A phenylalanine sits on a target loop with a leucine beside it, an oily patch amid charged and polar side chains. The target is C-type lectin BfL-1-like from Eupercaria, possibly just one domain of it.

Target sequence: MFSGHQLRVFNCGKDCTDIQTEEEELSHLSHLLHCISEPCTMRPAGITACLLVVLMPMSATTQLTPEEMCSTKYKVPCTKDMGKGWYQMGPNRCVKAFFHNAHLSFDDAERTCQKLPGGHLVSIRSPIELSIVQCAMYRETTGKAHYWIGLKKQMHKVALPFVLLTSQSDYQFVWTDGSGPLLGFSHWAKKQPDNFLWREHCVEMNYWSWGLWNDEQCYLARPYVCSIKV

Starting minibinder, 83 residues: NDRPLIDLILIPAIIIALIKRIRELLAKLGPGDPELAAEIEDLIDELKNALKKFRSHARYVIKKARNPDGPLLPTPEDRYDPF

Structure prediction before any mutation:
Amino acid sequence: MFSGHQLRVFNCGKDCTDIQTEEEELSHLSHLLHCISEPCTMRPAGITACLLVVLMPMSATTQLTPEEMCSTKYKVPCTKDMGKGWYQMGPNRCVKAFFHNAHLSFDDAERTCQKLPGGHLVSIRSPIELSIVQCAMYRETTGKAHYWIGLKKQMHKVALPFVLLTSQSDYQFVWTDGSGPLLGFSHWAKKQPDNFLWREHCVEMNYWSWGLWNDEQCYLARPYVCSIKV
Amino acid sequence: NDRPLIDLILIPAIIIALIKRIRELLAKLGPGDPELAAEIEDLIDELKNALKKFRSHARYVIKKARNPDGPLLPTPEDRYDPF
């Protein structure tokens, strides 16, 4: 089937160019297989073109546009006068996305939100709440960015010294505002949470597409969404 | 804390391992093997995810190196994530 030429299946620049010109077959497998052969890795321009082709289908997923997600019912001004960018979320909360200030680690973002009345990083427990938070983000910037939301891993209470607790199954995702563990509603991106590098304890929103959640390392600097009690 | 720099070493190692594994499975791929093709597609999805994680971590390390004591303010690239 294959001869002693397995490392030379593809002509690096030619194969990548041919794939781009034929583009009608946007299978990630076909494009990646042509471009990651050993000969292709010797040409940086060819590697870049192959990666761009492989990544294009990810941006073509069908989703509601931010404008469709940000209807008038999702941008109701906060009943409490907190200034620009605060929107009502249910009877007792308002939310604001903080993009234009310093981007913060998860813990610094939570502490910053806690300086506000009943403030925390936002909890999102329904599709309606997700839409309100997403609209708040879109109103700050139309570009997709990863925002911290108030979800993080916490050790199970039953994880006591007399129990052999050595696995990630002993953690659960919990809302930092004290509204309890993650139950019922979630909006994880494909294959998430994945605990990449075994160190992803904090949750960000807008992974790959608007509204999708990802677990991520808590030290990364991100914009964030606060909620307050009203 | 060396955690961000350690991650910049580990993530490329994962990327290289994924590429090598995909190439190994390519050498075995024959016509009409949908299970192997599906496994390769799953590894490609993992590779895309690792590249996205690498971008986030590299950007953080670069921003921190440029402004170690100051706030990490948004840049135009923070408004757009091509992945």

Nothing here is measured: the structures and outcomes alike come from computational prediction.

That phenylalanine is the target's F196, and the binder's first helix lies against it and neighboring L197. The second helix meets polar target residues from K190 to R222, while a trailing loop reaches the target's F99, H103 and K144. Each mutant is built on the best design so far, the incumbent, and compared with it. Substitutions are always in the binder.

What happens with R3→Q, K52→I and L72→I?

Prediction: The mutant scores above the starting design and becomes the incumbent, carrying all three forward. Q3 keeps contact with the target's Y219 while removing a positive charge near its R199, plausibly easing repulsion. I52, in the second helix, stays on target Y207 but gives up W208 and a hydrogen bond to H146. In the loop, I72 keeps its backbone bond to target H103 and adds contact with A221. The pose shifts, and no single substitution can claim the gain.

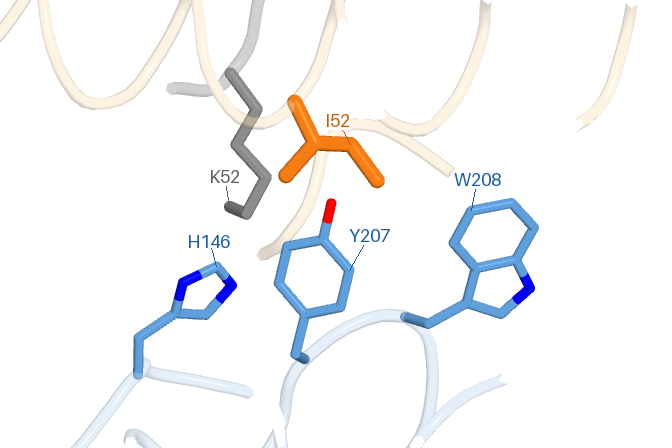
K52→I near target H146, Y207 and W208, with the old side chain gray, the new one orange and target residues blue. Throughout, dashed lines are the polar contacts of just the one model drawn; the discussion ignores those that don't recur across predictions.

How about I14→F, R23→N, R55→V and H57→M, spread over both helices?

Prediction: Predicted affinity decreases sharply. In the incumbent, I14 rests on target F196, R23 hydrogen-bonds to the target backbone at I36 and S37, R55 lies against target L55, and H57 bonds to target Y219. The mutant cannot be placed reliably, so we cannot tell which change matters.

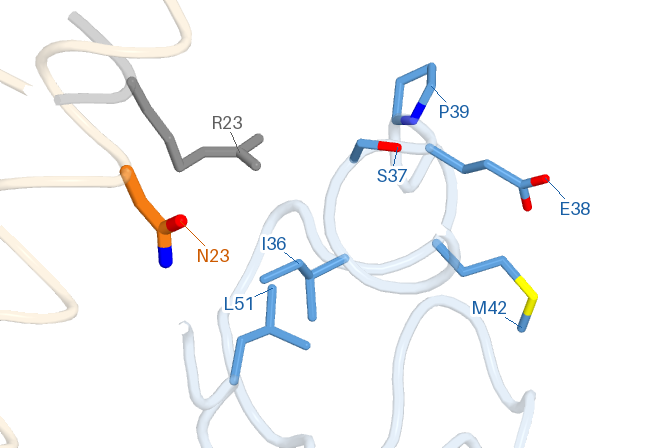
R23→N with target I36, S37 and M42.

What do S56→W, H57→P and R79→F do?

Prediction: They are predicted to weaken binding greatly. W56 trades a hydrogen bond to target R222 for contact with L220, and P57 loses the target's Y219 and L220. In a shifted pose, the loop's F79 leaves target F99 for a surface including H103 and R222. Proline lacks the backbone hydrogen a helix needs, so it may also distort the second helix.

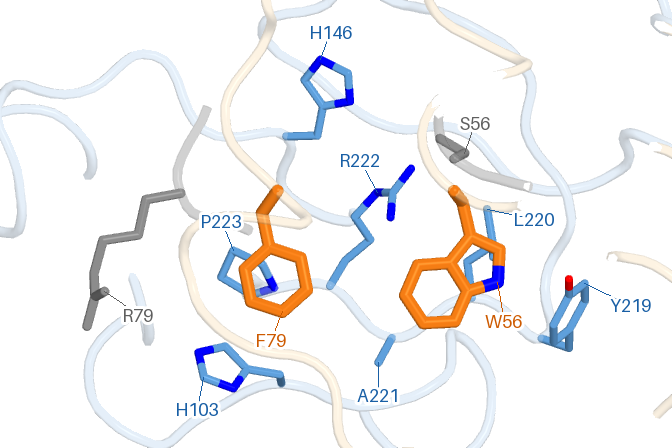
R79→F and S56→W near target H103, L220 and R222, with the old binder laid onto the new pose.

And I15→W, L26→I and R79→L?

Prediction: This mutant scores below the incumbent. W15 still touches target L51, I26 gains the target's L33 and I36, and L79 keeps target F99 and K144 while adding G143. Those contacts do not explain the decline. The binder shifts, however, and its loop loses contacts at L73, D78 and D81, which may contribute.

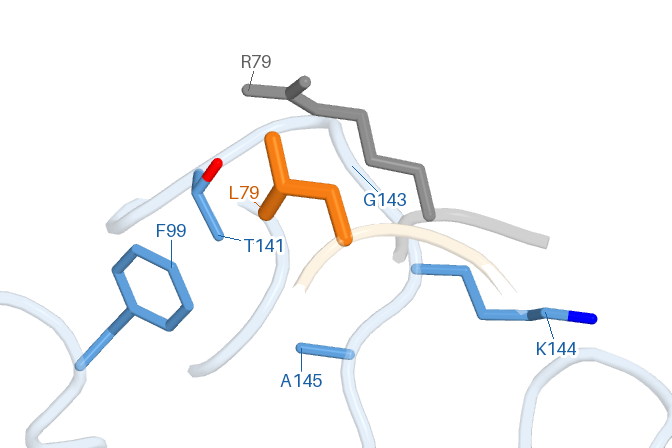
R79→L with target F99, G143 and K144.

What if I19→F, L26→F, N49→F and R79→Y bring in aromatic rings?

Prediction: The set is predicted to impair binding. Neither F19 nor F26 finds a lasting partner. In the second helix, F49 lies against the target's K190, K191, Y207 and W208 but forfeits asparagine's side-chain hydrogen bonds to Q192, D194 and Y207. Y79 gains bonds to target H100 and T141, perhaps too little to repay that loss.

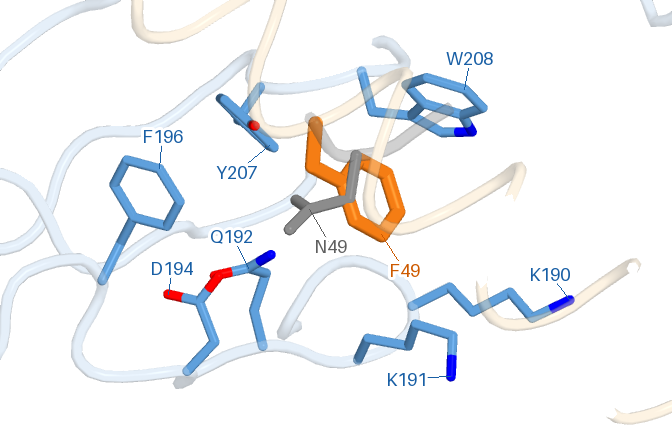
N49→F among target Q192, D194, Y207 and W208.

Where do R23→V, H57→K and Y80→F lead?

Prediction: Modelled affinity decreases. V23 touches target I36 but cannot bond to the backbone there as arginine does. K57 forms salt bridges with the target's E200 and E216, abandoning Y219 and L220, while the binder's F80 remains peripheral. New salt bridges, it seems, need not make up for what is surrendered.

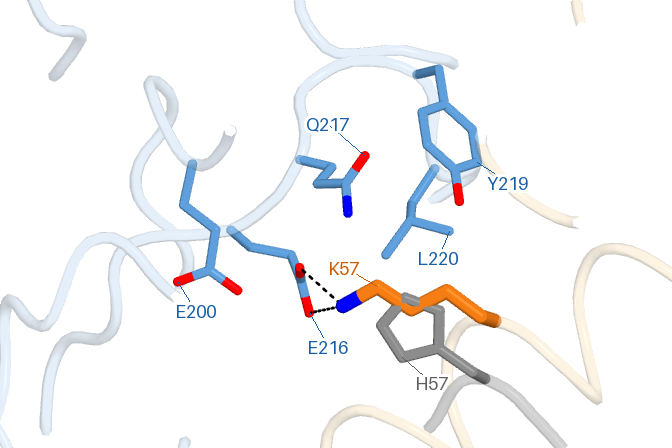
H57→K with target E200, E216, Y219 and L220.

What would you expect from D7→L, S56→D and P74→S?

Prediction: The mutant scores far below the incumbent. L7 stays on target L197 but loses aspartate's salt bridge to R199 and hydrogen bond to Y219. D56 pairs with target R222, yet also approaches the negative E216. S74 bonds to target H103 while giving up proline's contacts with F99 and H100. Any of these could be costly.

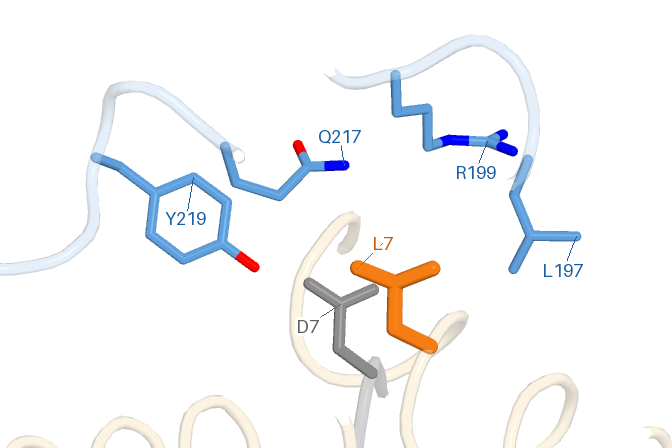
D7→L beside target L197, R199 and Y219.

How do R23→V, E46→Q, S56→P and Y80→F fare?

Prediction: Binding is predicted to weaken severely. No dependable pose emerges, so there are no new contacts to read. Valine cannot reproduce R23's bonds to the target backbone, and proline cannot supply S56's bond to target R222. Proline may disturb the helix as well.

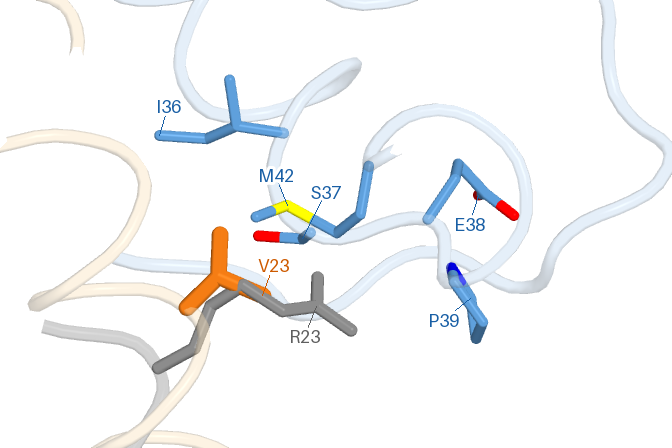
R23→V near target I36, S37 and M42, with the mutant laid onto the earlier design's pose.

What comes of D2→P, P12→G, E46→D and R79→I?

Prediction: Predicted affinity increases, and all four pass into the new incumbent. The shorter D46 forms a salt bridge with target K191, which glutamate only leans against. I79 lies on the target's F99 and G143, and the backbone bond to target K144 passes to the binder's Y80. Positions 2 and 12 have no lasting target contact before or after, though removing proline from the first helix might help it settle. The individual contributions cannot be separated.

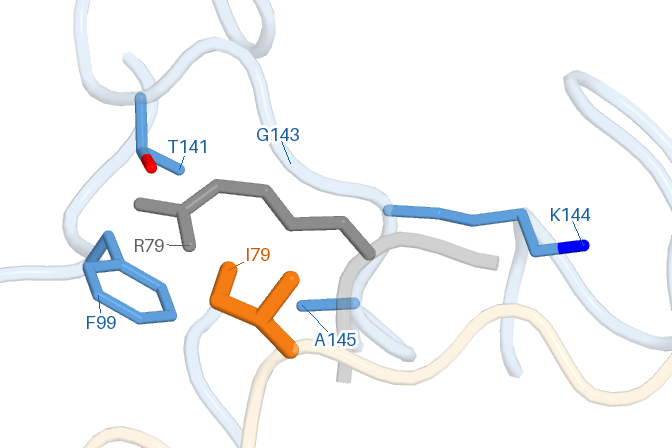
R79→I with target F99, G143 and K144.

What about L26→I, E41→A and A50→G?

Prediction: Predicted affinity is essentially unchanged, so the incumbent stays. I26 loosens leucine's hold on the target's L33 and I36, A41 only grazes target L29 where glutamate rests against it, and G50 brushes target F196 much as alanine does. These contacts with the target's helix may therefore count for little.

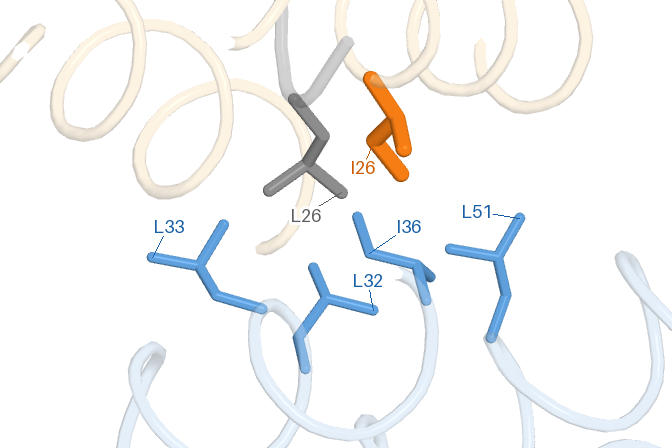
L26→I near target L32, L33, I36 and L51.

How does the second helix take K48→F, K53→Y and Y60→I?

Prediction: These are predicted to impair binding drastically, and the mutant's placement is uncertain. The incumbent's K53 lies along target F196, forms a salt bridge with E200, and bonds to N214 and the backbone of D215. Tyrosine cannot offer that flexible stalk with a charged tip. But K48's contact with target W208 and Y60's with target Y219, L220 and A221 are also at stake.

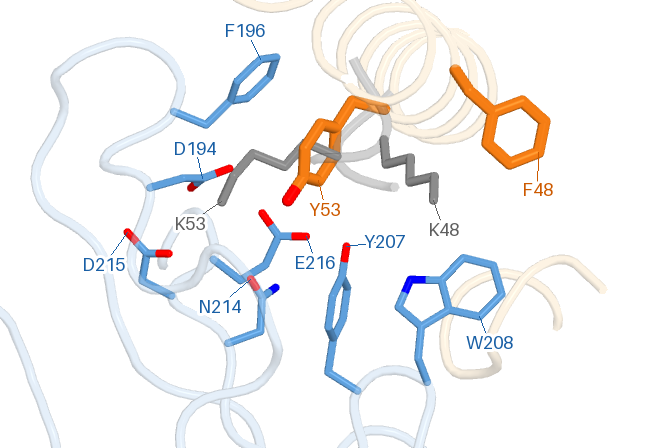
K53→Y and K48→F with target F196, W208, N214 and D215.

What follows from D7→Y, P71→K, L73→M and D81→E?

Prediction: Computed affinity decreases steeply. Y7 rests on the target's F196, L197 and Q217 but lacks the polar links to R199 and Y219. In the loop, K71 and M73 lose touch with target A102, although E81 gains a bond to target H146. Replacing D7 again accompanies a large loss, again alongside other changes.

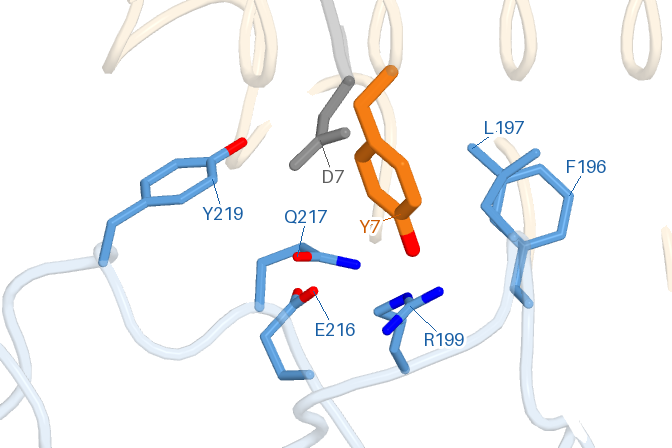
D7→Y among target F196, L197, R199 and Y219.

Suppose we make K48→L, K53→H, D81→Q and F83→W: what then?

Prediction: The result scores below the incumbent. L48 keeps target W208 and adds M58. H53 still touches target F196 but loses lysine's salt bridge and hydrogen bonds, Q81 drops the salt bridge to target K144, and W83 finds no stable partner. The lost charge pairs are a plausible cause.

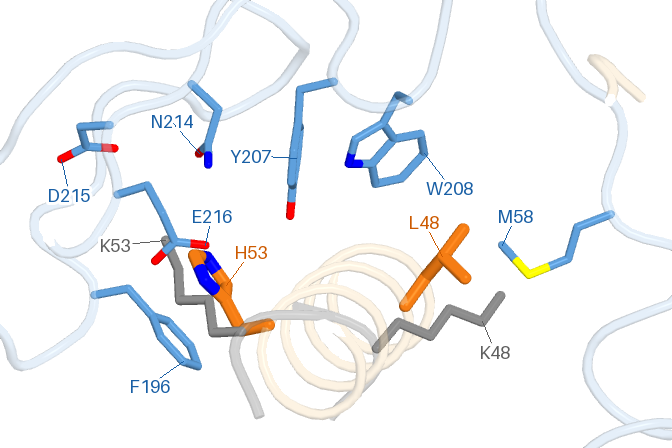
K53→H and K48→L near target M58, F196, W208 and N214.

What is the effect of P4→F, I44→G, I72→L and P74→N?

Prediction: Together they are predicted to weaken binding markedly. F4 keeps target Y219, but G44 loses target L32 and may loosen the second helix. L72 retains target A221 without the backbone bond to H103, and N74 leaves the target's F99 and H100, bonding instead to H103 and the A221 backbone. Proline's rigidity may help hold this loop in place.

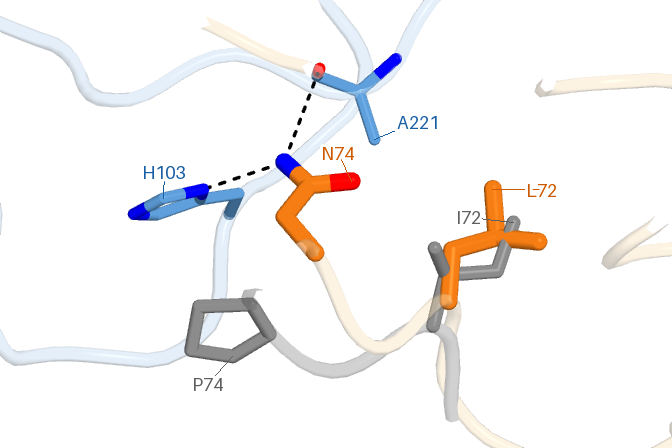
P74→N and I72→L with target H103 and A221, the old binder laid onto the new pose.

Where do I14→Q, A37→L and S56→D leave us?

Prediction: Predicted affinity decreases. Q14 loses the hydrophobic contact with target F196, and L37 only skims the target. D56 gains a hydrogen bond to target H146 and a salt bridge with R222, but sits near the acidic E204 and E216. Neutral serine may suit this spot because it engages the arginine without repelling the glutamates.

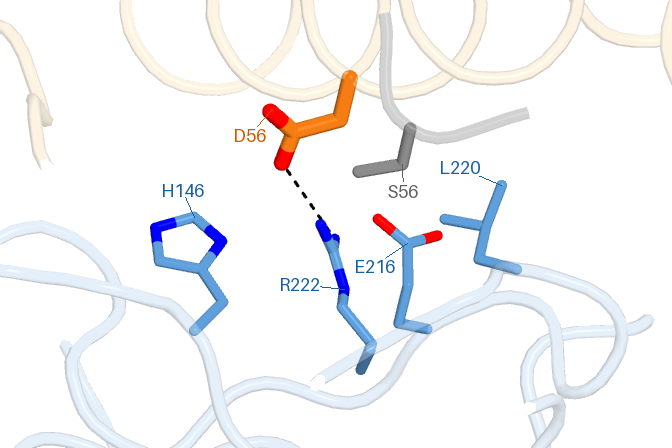
S56→D beside target H146, E216 and R222.

How do D42→R, N49→H, S56→P and P82→D compare?

Prediction: This mutant scores far below the incumbent. R42 keeps a backbone bond to target K191, but the charge reversal removes the salt bridge. H49 retains bonds to the target's Q192 and Y207 while losing D194. P56 exchanges the bond to target R222 for contact with L220, and D82 loses an already faint contact. The pose shifts and the binder's K53, H57 and Y60 also shed contacts, consistent with a disturbed second helix.

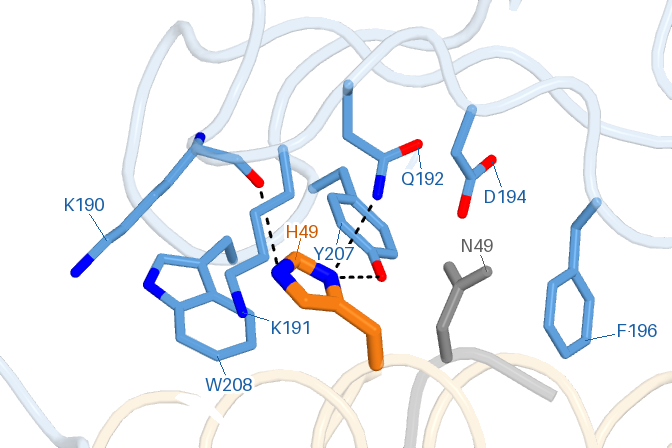
N49→H among target K190, Q192, D194 and Y207.

The best design overall carries R3→Q, K52→I and L72→I together with D2→P, P12→G, E46→D and R79→I. The combination is predicted to strengthen binding greatly over the start, and its interface is modelled with confidence.

Final sequence: NPQPLIDLILIGAIIIALIKRIRELLAKLGPGDPELAAEIEDLIDDLKNALIKFRSHARYVIKKARNPDGPILPTPEDIYDPF

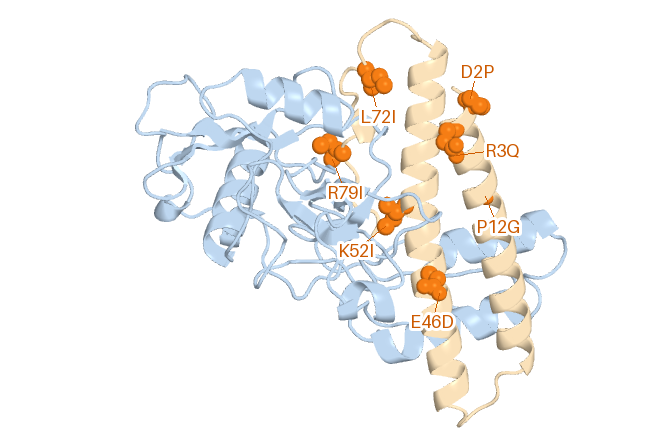
The whole final complex, target pale blue and binder pale orange, with side chains that differ from the start as orange spheres.

So what does this target want? Because the substitutions come in groups, each preference is an inference. On the first helix, the predictions favor aliphatic side chains at 10, 11 and 14 against the target's F196 and L197 patch, with aspartate at 7 reaching its R199 and Y219. On the second, they favor acids at 42, 45 and 46 facing target K190 and K191, asparagine at 49 for hydrogen bonding, and isoleucine at 52 on target Y207 and W208. Lysine at 53 spans target F196 and E200, a small neutral serine at 56 meets target R222, and histidine at 57 and tyrosine at 60 cover target Y219 and L220. In the loop, they favor isoleucine at 72 against target A221, with proline at 74 and isoleucine at 79 on target F99.

The predictions disfavor proline at 56 or 57, negative charge at 56, and trading the polar bonds of binder positions 7, 49 and 53 for greasy or aromatic contacts.